# Fitting a minibinder to an arginine-rich site on a DUF6922 protein

This site poses a mixed chemical problem: flexible, positively charged arginines lie beside leucines and aromatic rings. A binder has to cover nonpolar surface while leaving nearby charges with either water or a partner. The target is a DUF6922 domain-containing protein from Chloroflexota, and the binder is a 69-residue helical minibinder. All structures and binding outcomes here are computed, not measured.

Target sequence: MSPTANTAGEAAPPDDDLPLTPNGIPVSLRPCFQEYTLEKLDPERDAFTVIERTLARGNRRELRWLFARYGRERLAEWVRQAGWYLLPKRRFHLWRAYFDIHDYRRNPLGHGVWPY

Starting binder: PLRPEAIELRQAIQDAIDEALERLVQALGGNVSDREFFRMLDRAYDYHFYEALGMDPDEFFAYLEEDED

Co-folded model of the target and the binder:
Amino acid sequence: MSPTANTAGEAAPPDDDLPLTPNGIPVSLRPCFQEYTLEKLDPERDAFTVIERTLARGNRRELRWLFARYGRERLAEWVRQAGWYLLPKRRFHLWRAYFDIHDYRRNPLGHGVWPY
Amino acid sequence: PLRPEAIELRQAIQDAIDEALERLVQALGGNVSDREFFRMLDRAYDYHFYEALGMDPDEFFAYLEEDED
């Protein structure tokens, strides 16, 4: 049936009892960031990597946090620009369908063009 | 840290959940709010963990972690 164009902006509320680092990153994401010190990750400075790893491996609670923190539009743009070659194939297809993405980057990150 | 076998099992379950959600979103025509999406995600977790495995997701992931010191 016809899509309802403007329902995409209604964010799910974050889980009130999800433990966060002092910088605001869910502690439960630590397995996705084993080569980092999770407590030193900053949601704005490191947004590209936080979005990547959470979209790639995040569970329902971390994903709910991610959508609340960055918003649907920023996440959709990230998937459009980087999802094809950075996300696990199964997860990319989920996010492409969810965000209703028709045009997405299929080449590796270009010379000097990315990331946002 | 998770054992290699546990990592693969966790991935297989995530793939099944992701596939179910992709199909459901496509059946709805791609017009799904964040609230509705997360309700569907919760239901997919309930199906795969409670119905198919008889386990709470948190219990399942704790089972995979093994408490080696």

At the start, binder helix 1 sets D18 and E22 against target R91 and R90, respectively. From binder helix 2, F37 meets target L94, W95 and Y98, F38 lies near target L63 and F67, and D42 pairs with target R60 and R64. Each candidate changes the template, meaning the best binder so far, and is compared with it.

## Candidate 1: R35M, F37Y and F38N

It seems from the prediction that this variant binds far less strongly than the template. In the template's helix 2, R35 forms a salt bridge with target E10, F37 rests against target L94, W95 and Y98, and F38 against target A12, L63, R64 and F67. The variant cannot be placed reliably, and no single change can be blamed.

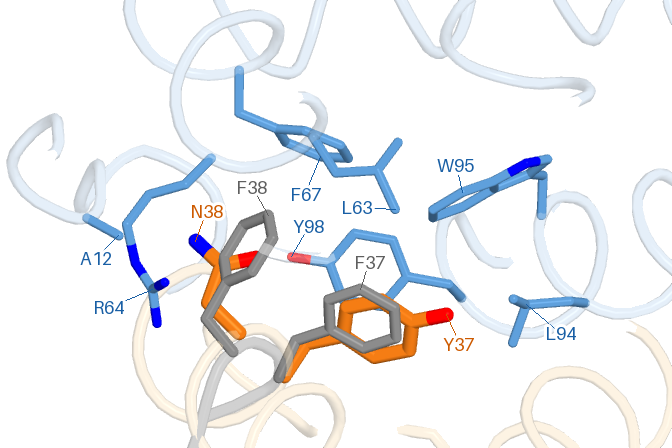
F38N and F37Y overlaid on the template's pose near target L63, F67, W95 and Y98, with old side chains gray, new ones orange and target residues blue. Only one of the repeated predictions is pictured each time, with dashes for its possible hydrogen bonds; only those that persist from model to model count as bonds in the text.

## Candidate 2: Q14W

As a result of Q14W, predicted affinity decreases. Binder Q14, on helix 1, only grazes target G58, N59 and R91. A bulky indole may be hard to fit at this polar spot, although the variant's placement is too uncertain to show a clash.

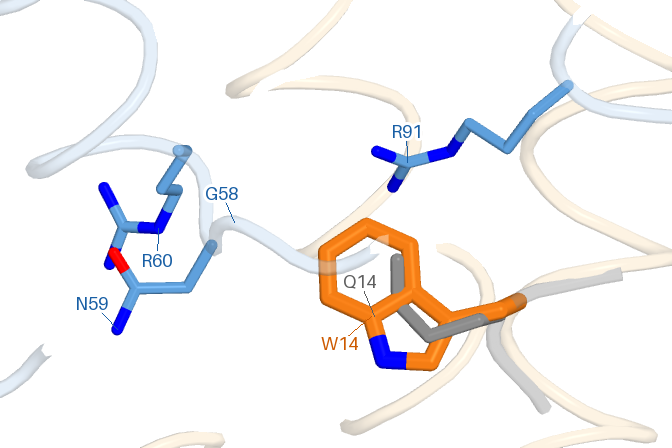
Q14W beside target G58, N59, R60 and R91.

## Candidate 3: D34Q, E51A and F61E

In terms of modelled binding, this trio is an improvement, and it becomes the template. On helix 2, D34 had a salt bridge to target R72, hydrogen bonds to target Y98 and contact with target A11; Q34 leans on target F67 instead. Binder V25 and V32 also lose their hold around target R72 and Y98.

Binder position 51 makes no lasting contact in either form, and F61E, on helix 3, removes a faint touch on target N59. These contacts, mostly losses, do not explain the gain.

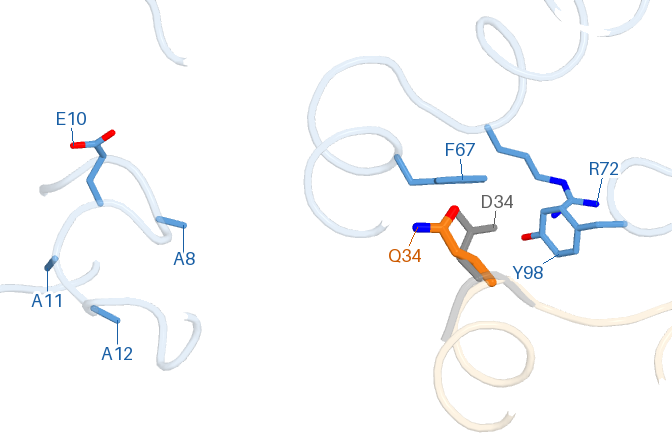
D34Q with target A11, F67, R72 and Y98.

## Candidate 4: L41I

The modelled complex bearing L41I is likely looser than the template's. Both side chains lie against target R60 from helix 2, so the contacts offer no explanation. Isoleucine branches closer to the backbone, which may suit the helix or the local fit less well.

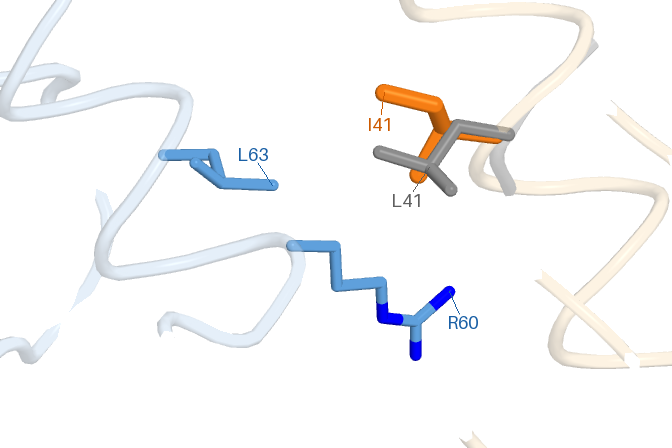
L41I next to target R60 and L63.

## Candidate 5: V32R, F38E and D42W

The computed binding outlook for these changes is strongly negative. Binder loop residue V32 is peripheral, but F38 covers target L63, R64 and F67, and D42 pairs with target R60 and R64. No dependable pose emerges. Putting charge on a largely nonpolar patch and removing an acid from between arginines could both contribute.

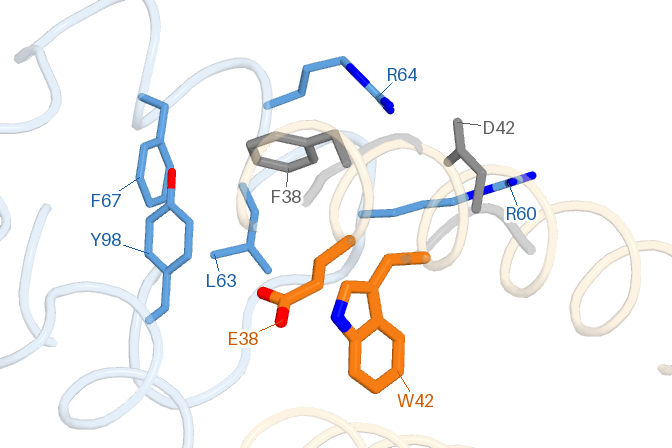
F38E and D42W overlaid on the template's pose near target R60, L63, R64 and F67.

## Candidate 6: Y45E

In silico, Y45E should lower affinity sharply. On helix 2, Y45 lies across target N59 and R60 and hydrogen bonds to the R60 backbone. Glutamate keeps that bond and adds a salt bridge to R60, but loses N59, while binder D15 parts from target R90. The new charge pair apparently cannot replace the ring's broad contact.

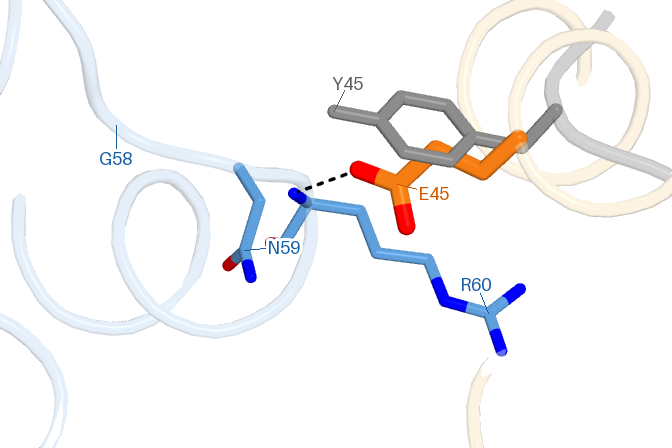
Y45E alongside target G58, N59 and R60.

## Candidate 7: E8A, Q14M and Q26K

This variant seems, in the model, to bind about as strongly as the template, which stays as it is. All three changes are on helix 1. Position 8 remains out of steady contact, and M14, like Q14, only brushes target R91, now also G58. K26 settles against target A97 but nears the like charge of target R96, so small effects may cancel.

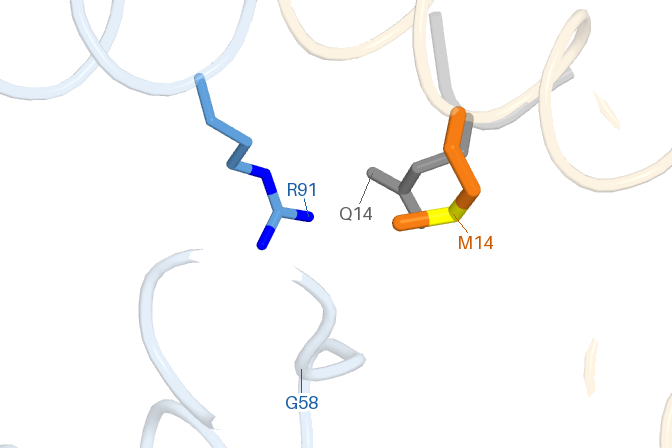
Q14M near target G58 and R91.

## Candidate 8: F37E

With F37E, predicted affinity falls steeply. The binder's phenyl ring sits against target L94, W95 and Y98, and the glutamate variant has no trustworthy placement. A carboxylate among these residues would probably shed water without finding a countercharge.

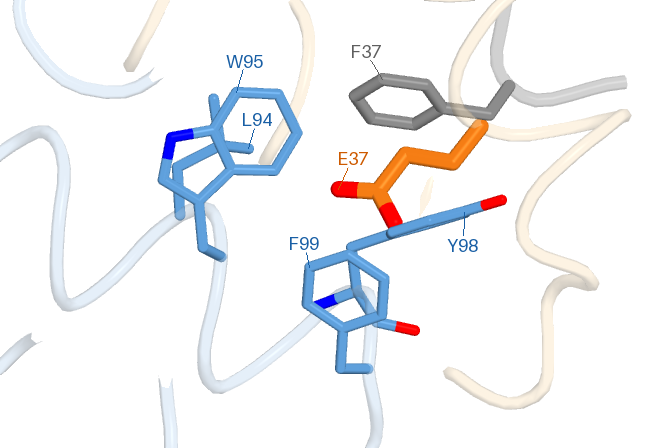
F37E overlaid on the template's pose by target L94, W95, Y98 and F99.

## Candidate 9: Q34P

For predicted binding, Q34P is a large step backward. Binder Q34 contacts target F67 from the start of helix 2, whereas the proline variant's position is unresolved. Proline's rigid ring may disturb the local backbone or fit poorly against the target.

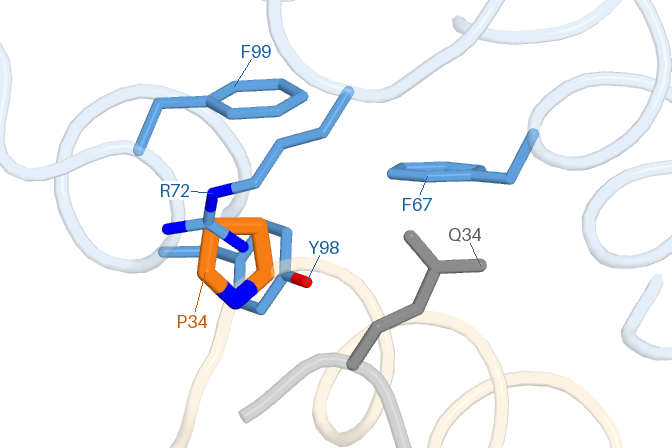
Q34P overlaid on the template's pose near target F67, R72 and Y98.

## Candidate 10: D46P

The complex bearing D46P is predicted to be much looser. Binder D46 forms a salt bridge with target R60. Proline removes that charge and a backbone hydrogen bond donor within helix 2. Either loss might explain why the model cannot settle on a pose.

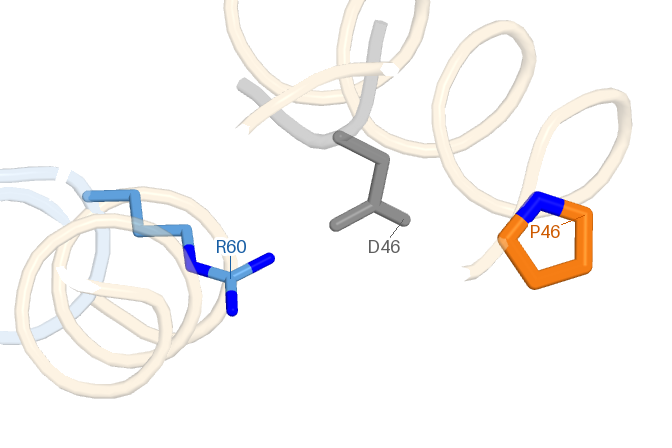
D46P overlaid on the template's pose beside target R60.

## Candidate 11: F37R

The modelled outlook for F37R is strongly unfavorable. The phenyl contact with target L94, W95 and Y98 gives way to an uncertain interface. Since both charges fare badly here, the patch probably prefers a nonpolar partner.

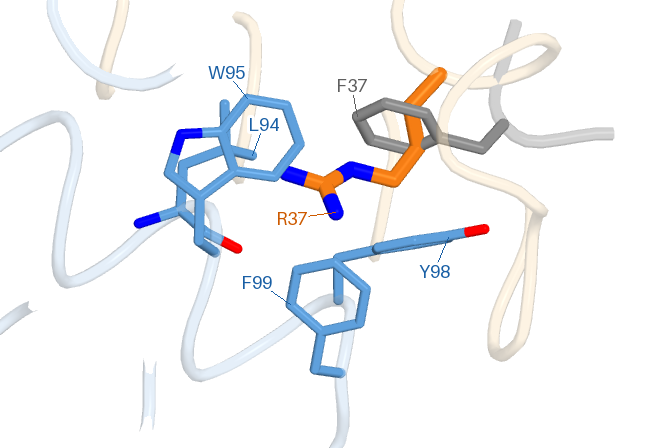
F37R overlaid on the template's pose among target L94, W95, Y98 and F99.

## Candidate 12: F37Y

In silico, F37Y alone should greatly reduce affinity. Tyrosine keeps the ring that meets target L94, W95 and Y98, yet no reliable arrangement results. Its hydroxyl may lack room or a hydrogen bond partner. This change could suffice to explain candidate 1, though that does not clear the other two.

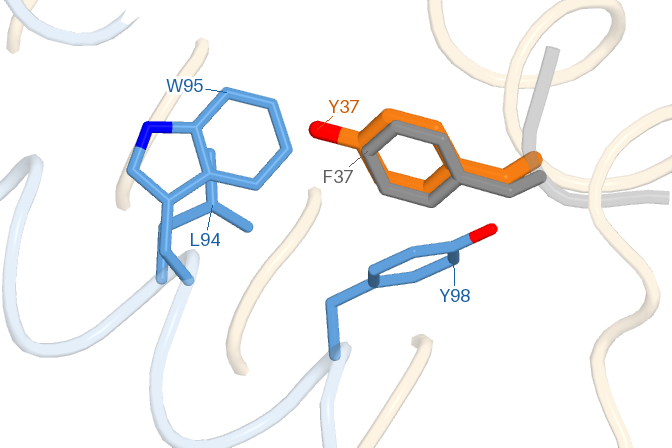
F37Y against target L94, W95 and Y98.

## Candidate 13: F37L

The F37L variant appears, by computation, to bind far more weakly, and its docking is uncertain. Leucine is nonpolar but smaller than phenylalanine and not flat. Taken together, the replacements suggest that target L94, W95 and Y98 select for shape as well as hydrophobicity.

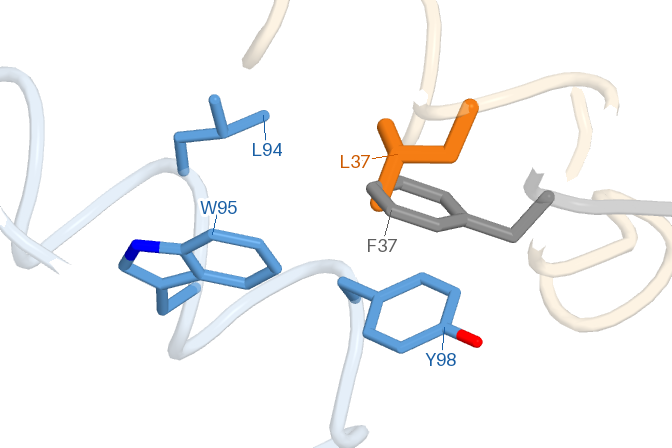
F37L facing target L94, W95 and Y98.

## Candidate 14: D18E, G30S and F38E

As a result of these changes, expected affinity drops heavily. In the template, D18 pairs with target R91 and touches target R90 and L94, loop residue G30 skims target D100, and F38 covers target L63, R64 and F67. The new contacts cannot be assigned. F38E recurs from candidate 5, making it a suspect, but neither candidate isolates it.

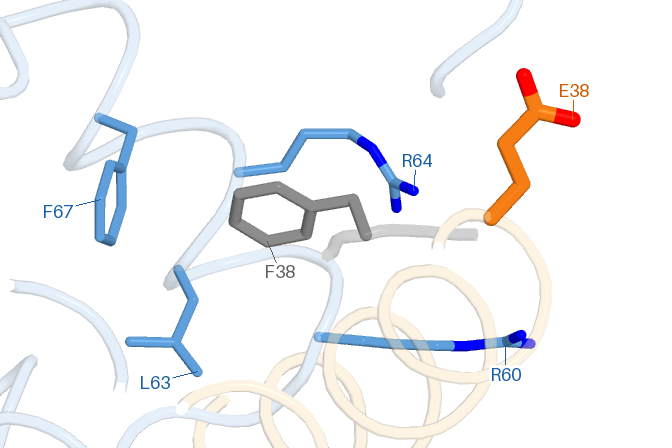
F38E overlaid on the template's pose near target R60, L63, R64 and F67.

## Candidate 15: D42K

In terms of computed binding, D42K is a major setback. Binder D42 forms salt bridges with target R60 and R64, while the lysine variant finds no convincing pose. Reversing the charge plausibly turns attraction into repulsion.

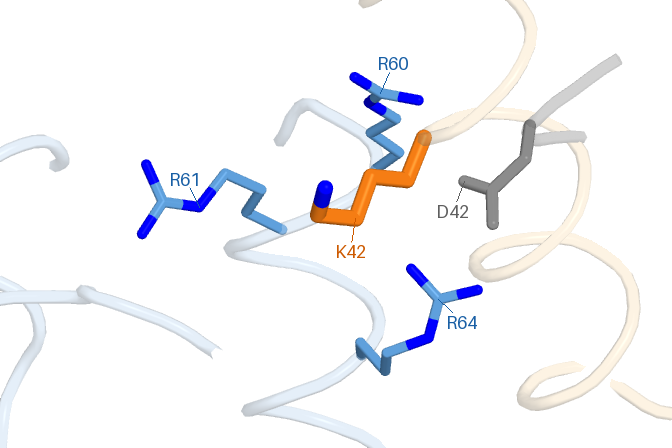
D42K overlaid on the template's pose beside target R60, R61 and R64.

## Candidate 16: R10Y

The predicted complex bearing R10Y is likely much tighter, and this variant becomes the template. On helix 1, both side chains make only glancing contact with target N59. The differences lie elsewhere: on helix 3, binder D58 gains a salt bridge to target R61, and binder E61 to target R60 and R61, while binder D42 releases target R60.

Removing a positive charge may help the acidic helix 3 engage these arginines, an indirect effect involving the glutamate introduced in candidate 3.

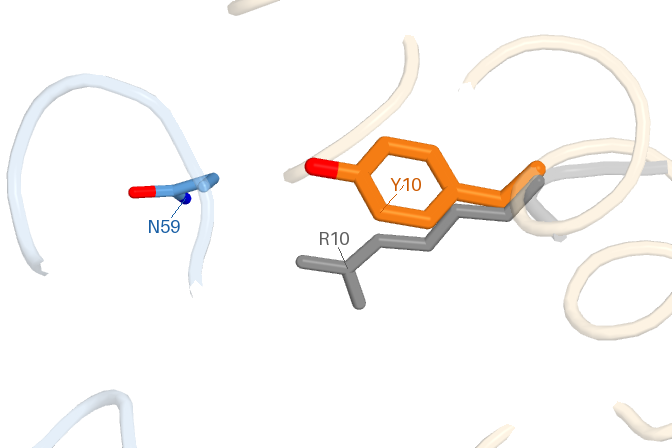
R10Y near target N59, with the previous binder overlaid on the new pose.

## Candidate 17: Y10R, R23A and Q34D

The predicted binding outlook for this combination is strongly negative. Binder D34 recovers its bonds to target R72 and Y98, and binder V25 and V32 regain their contacts there. On helix 1, position 10 still grazes target N59 and position 23 stays out of contact. However, binder E61 loses its salt bridges to target R60 and R61, and binder E19 leaves target R90. Undoing R10Y is a plausible cause, though it is not isolated here.

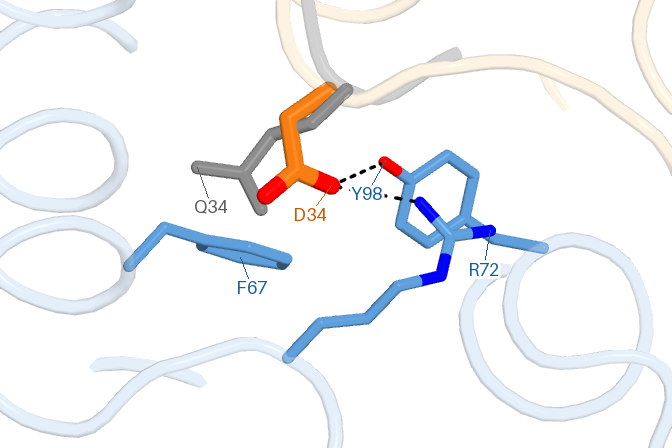
Q34D with target F67, R72 and Y98.

## Candidate 18: Q14M, Q34S and Y45A

In silico, these changes should weaken binding severely, and the variant's pose is undetermined. In the template, Q14 makes only light contacts, Q34 meets target F67, and Y45 spans target N59 and R60. Q14M was part of a neutral set, whereas Y45E alone was costly, so losing the ring is a reasonable suspect. Q34S may contribute too.

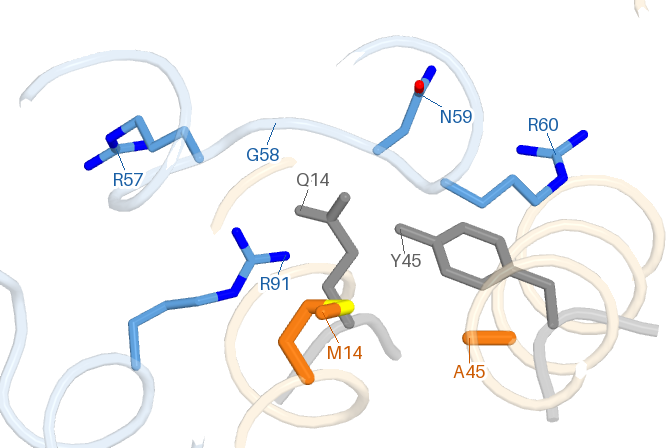
Y45A and Q14M overlaid on the template's pose near target R57, N59, R60 and R91.

## Candidate 19: V25I

It seems from the model that the V25I variant binds more strongly, and the change is kept. On helix 1, V25 reaches target A97, while I25 reaches target Y98 as well. The extra carbon probably extends nonpolar contact enough to outweigh binder E22 slipping off target L94.

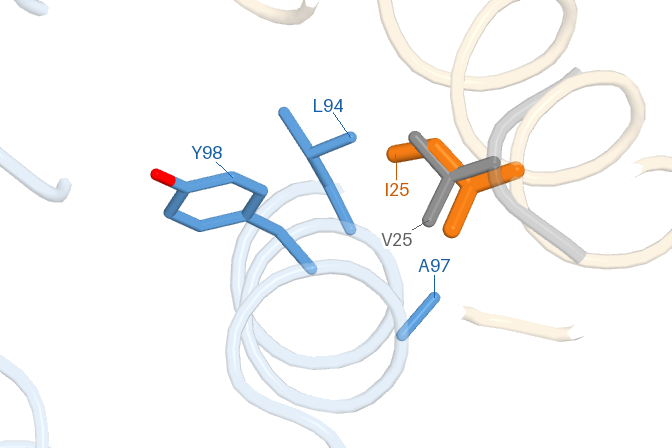
V25I beside target L94, A97 and Y98.

## The resulting binder

Candidate 19 is the best design overall, with far better predicted binding than the start. It carries R10Y, V25I, D34Q, E51A and F61E.

Final binder: PLRPEAIELYQAIQDAIDEALERLIQALGGNVSQREFFRMLDRAYDYHFYAALGMDPDEFEAYLEEDED

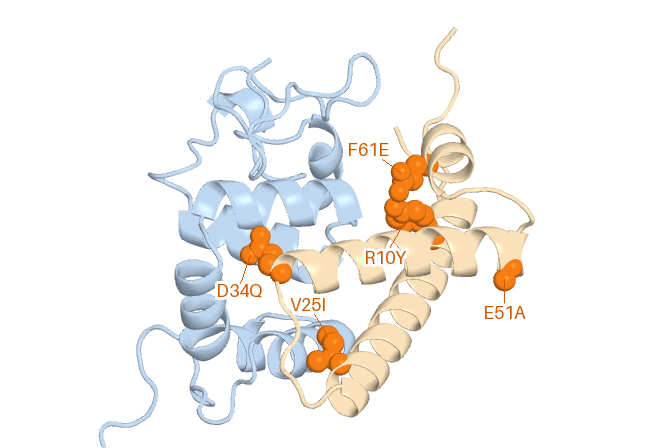
The whole final complex, with the target pale blue, the binder pale orange and side chains that differ from the start as orange spheres.

## What this target wants from a binder

The final interface is modelled with confidence, and the predictions favor a closely fitted nonpolar center. The clearest preference is phenylalanine at binder position 37, against target L94, W95 and Y98. Binder F38 covers target L63, R64 and F67, although it is only ever changed in combination. Leucine at 41 and tyrosine at 45 suit the surface around target R60, and isoleucine at 25 suits target A97 and Y98. Binder Q34 meets target F67, but its individual value is unresolved.

Around that center, the predictions favor acids facing arginines. Binder D15, D18 and E22 pair with target R57, R91 and R90, respectively. Binder D42 pairs with target R64, binder D58 with target R60 and R61, and binder E61 with target R60. At binder position 10, tyrosine is preferred to arginine, and in the final model it hydrogen bonds to target N59.

The predictions disfavor charge, an added hydroxyl or a smaller aliphatic side chain at binder position 37, along with lysine at 42, tryptophan at 14 and proline at 34 or 46. They also caution against trading the ring at 45 for an acid: even on this positive surface, an added salt bridge need not repay the loss of a well-fitted side chain.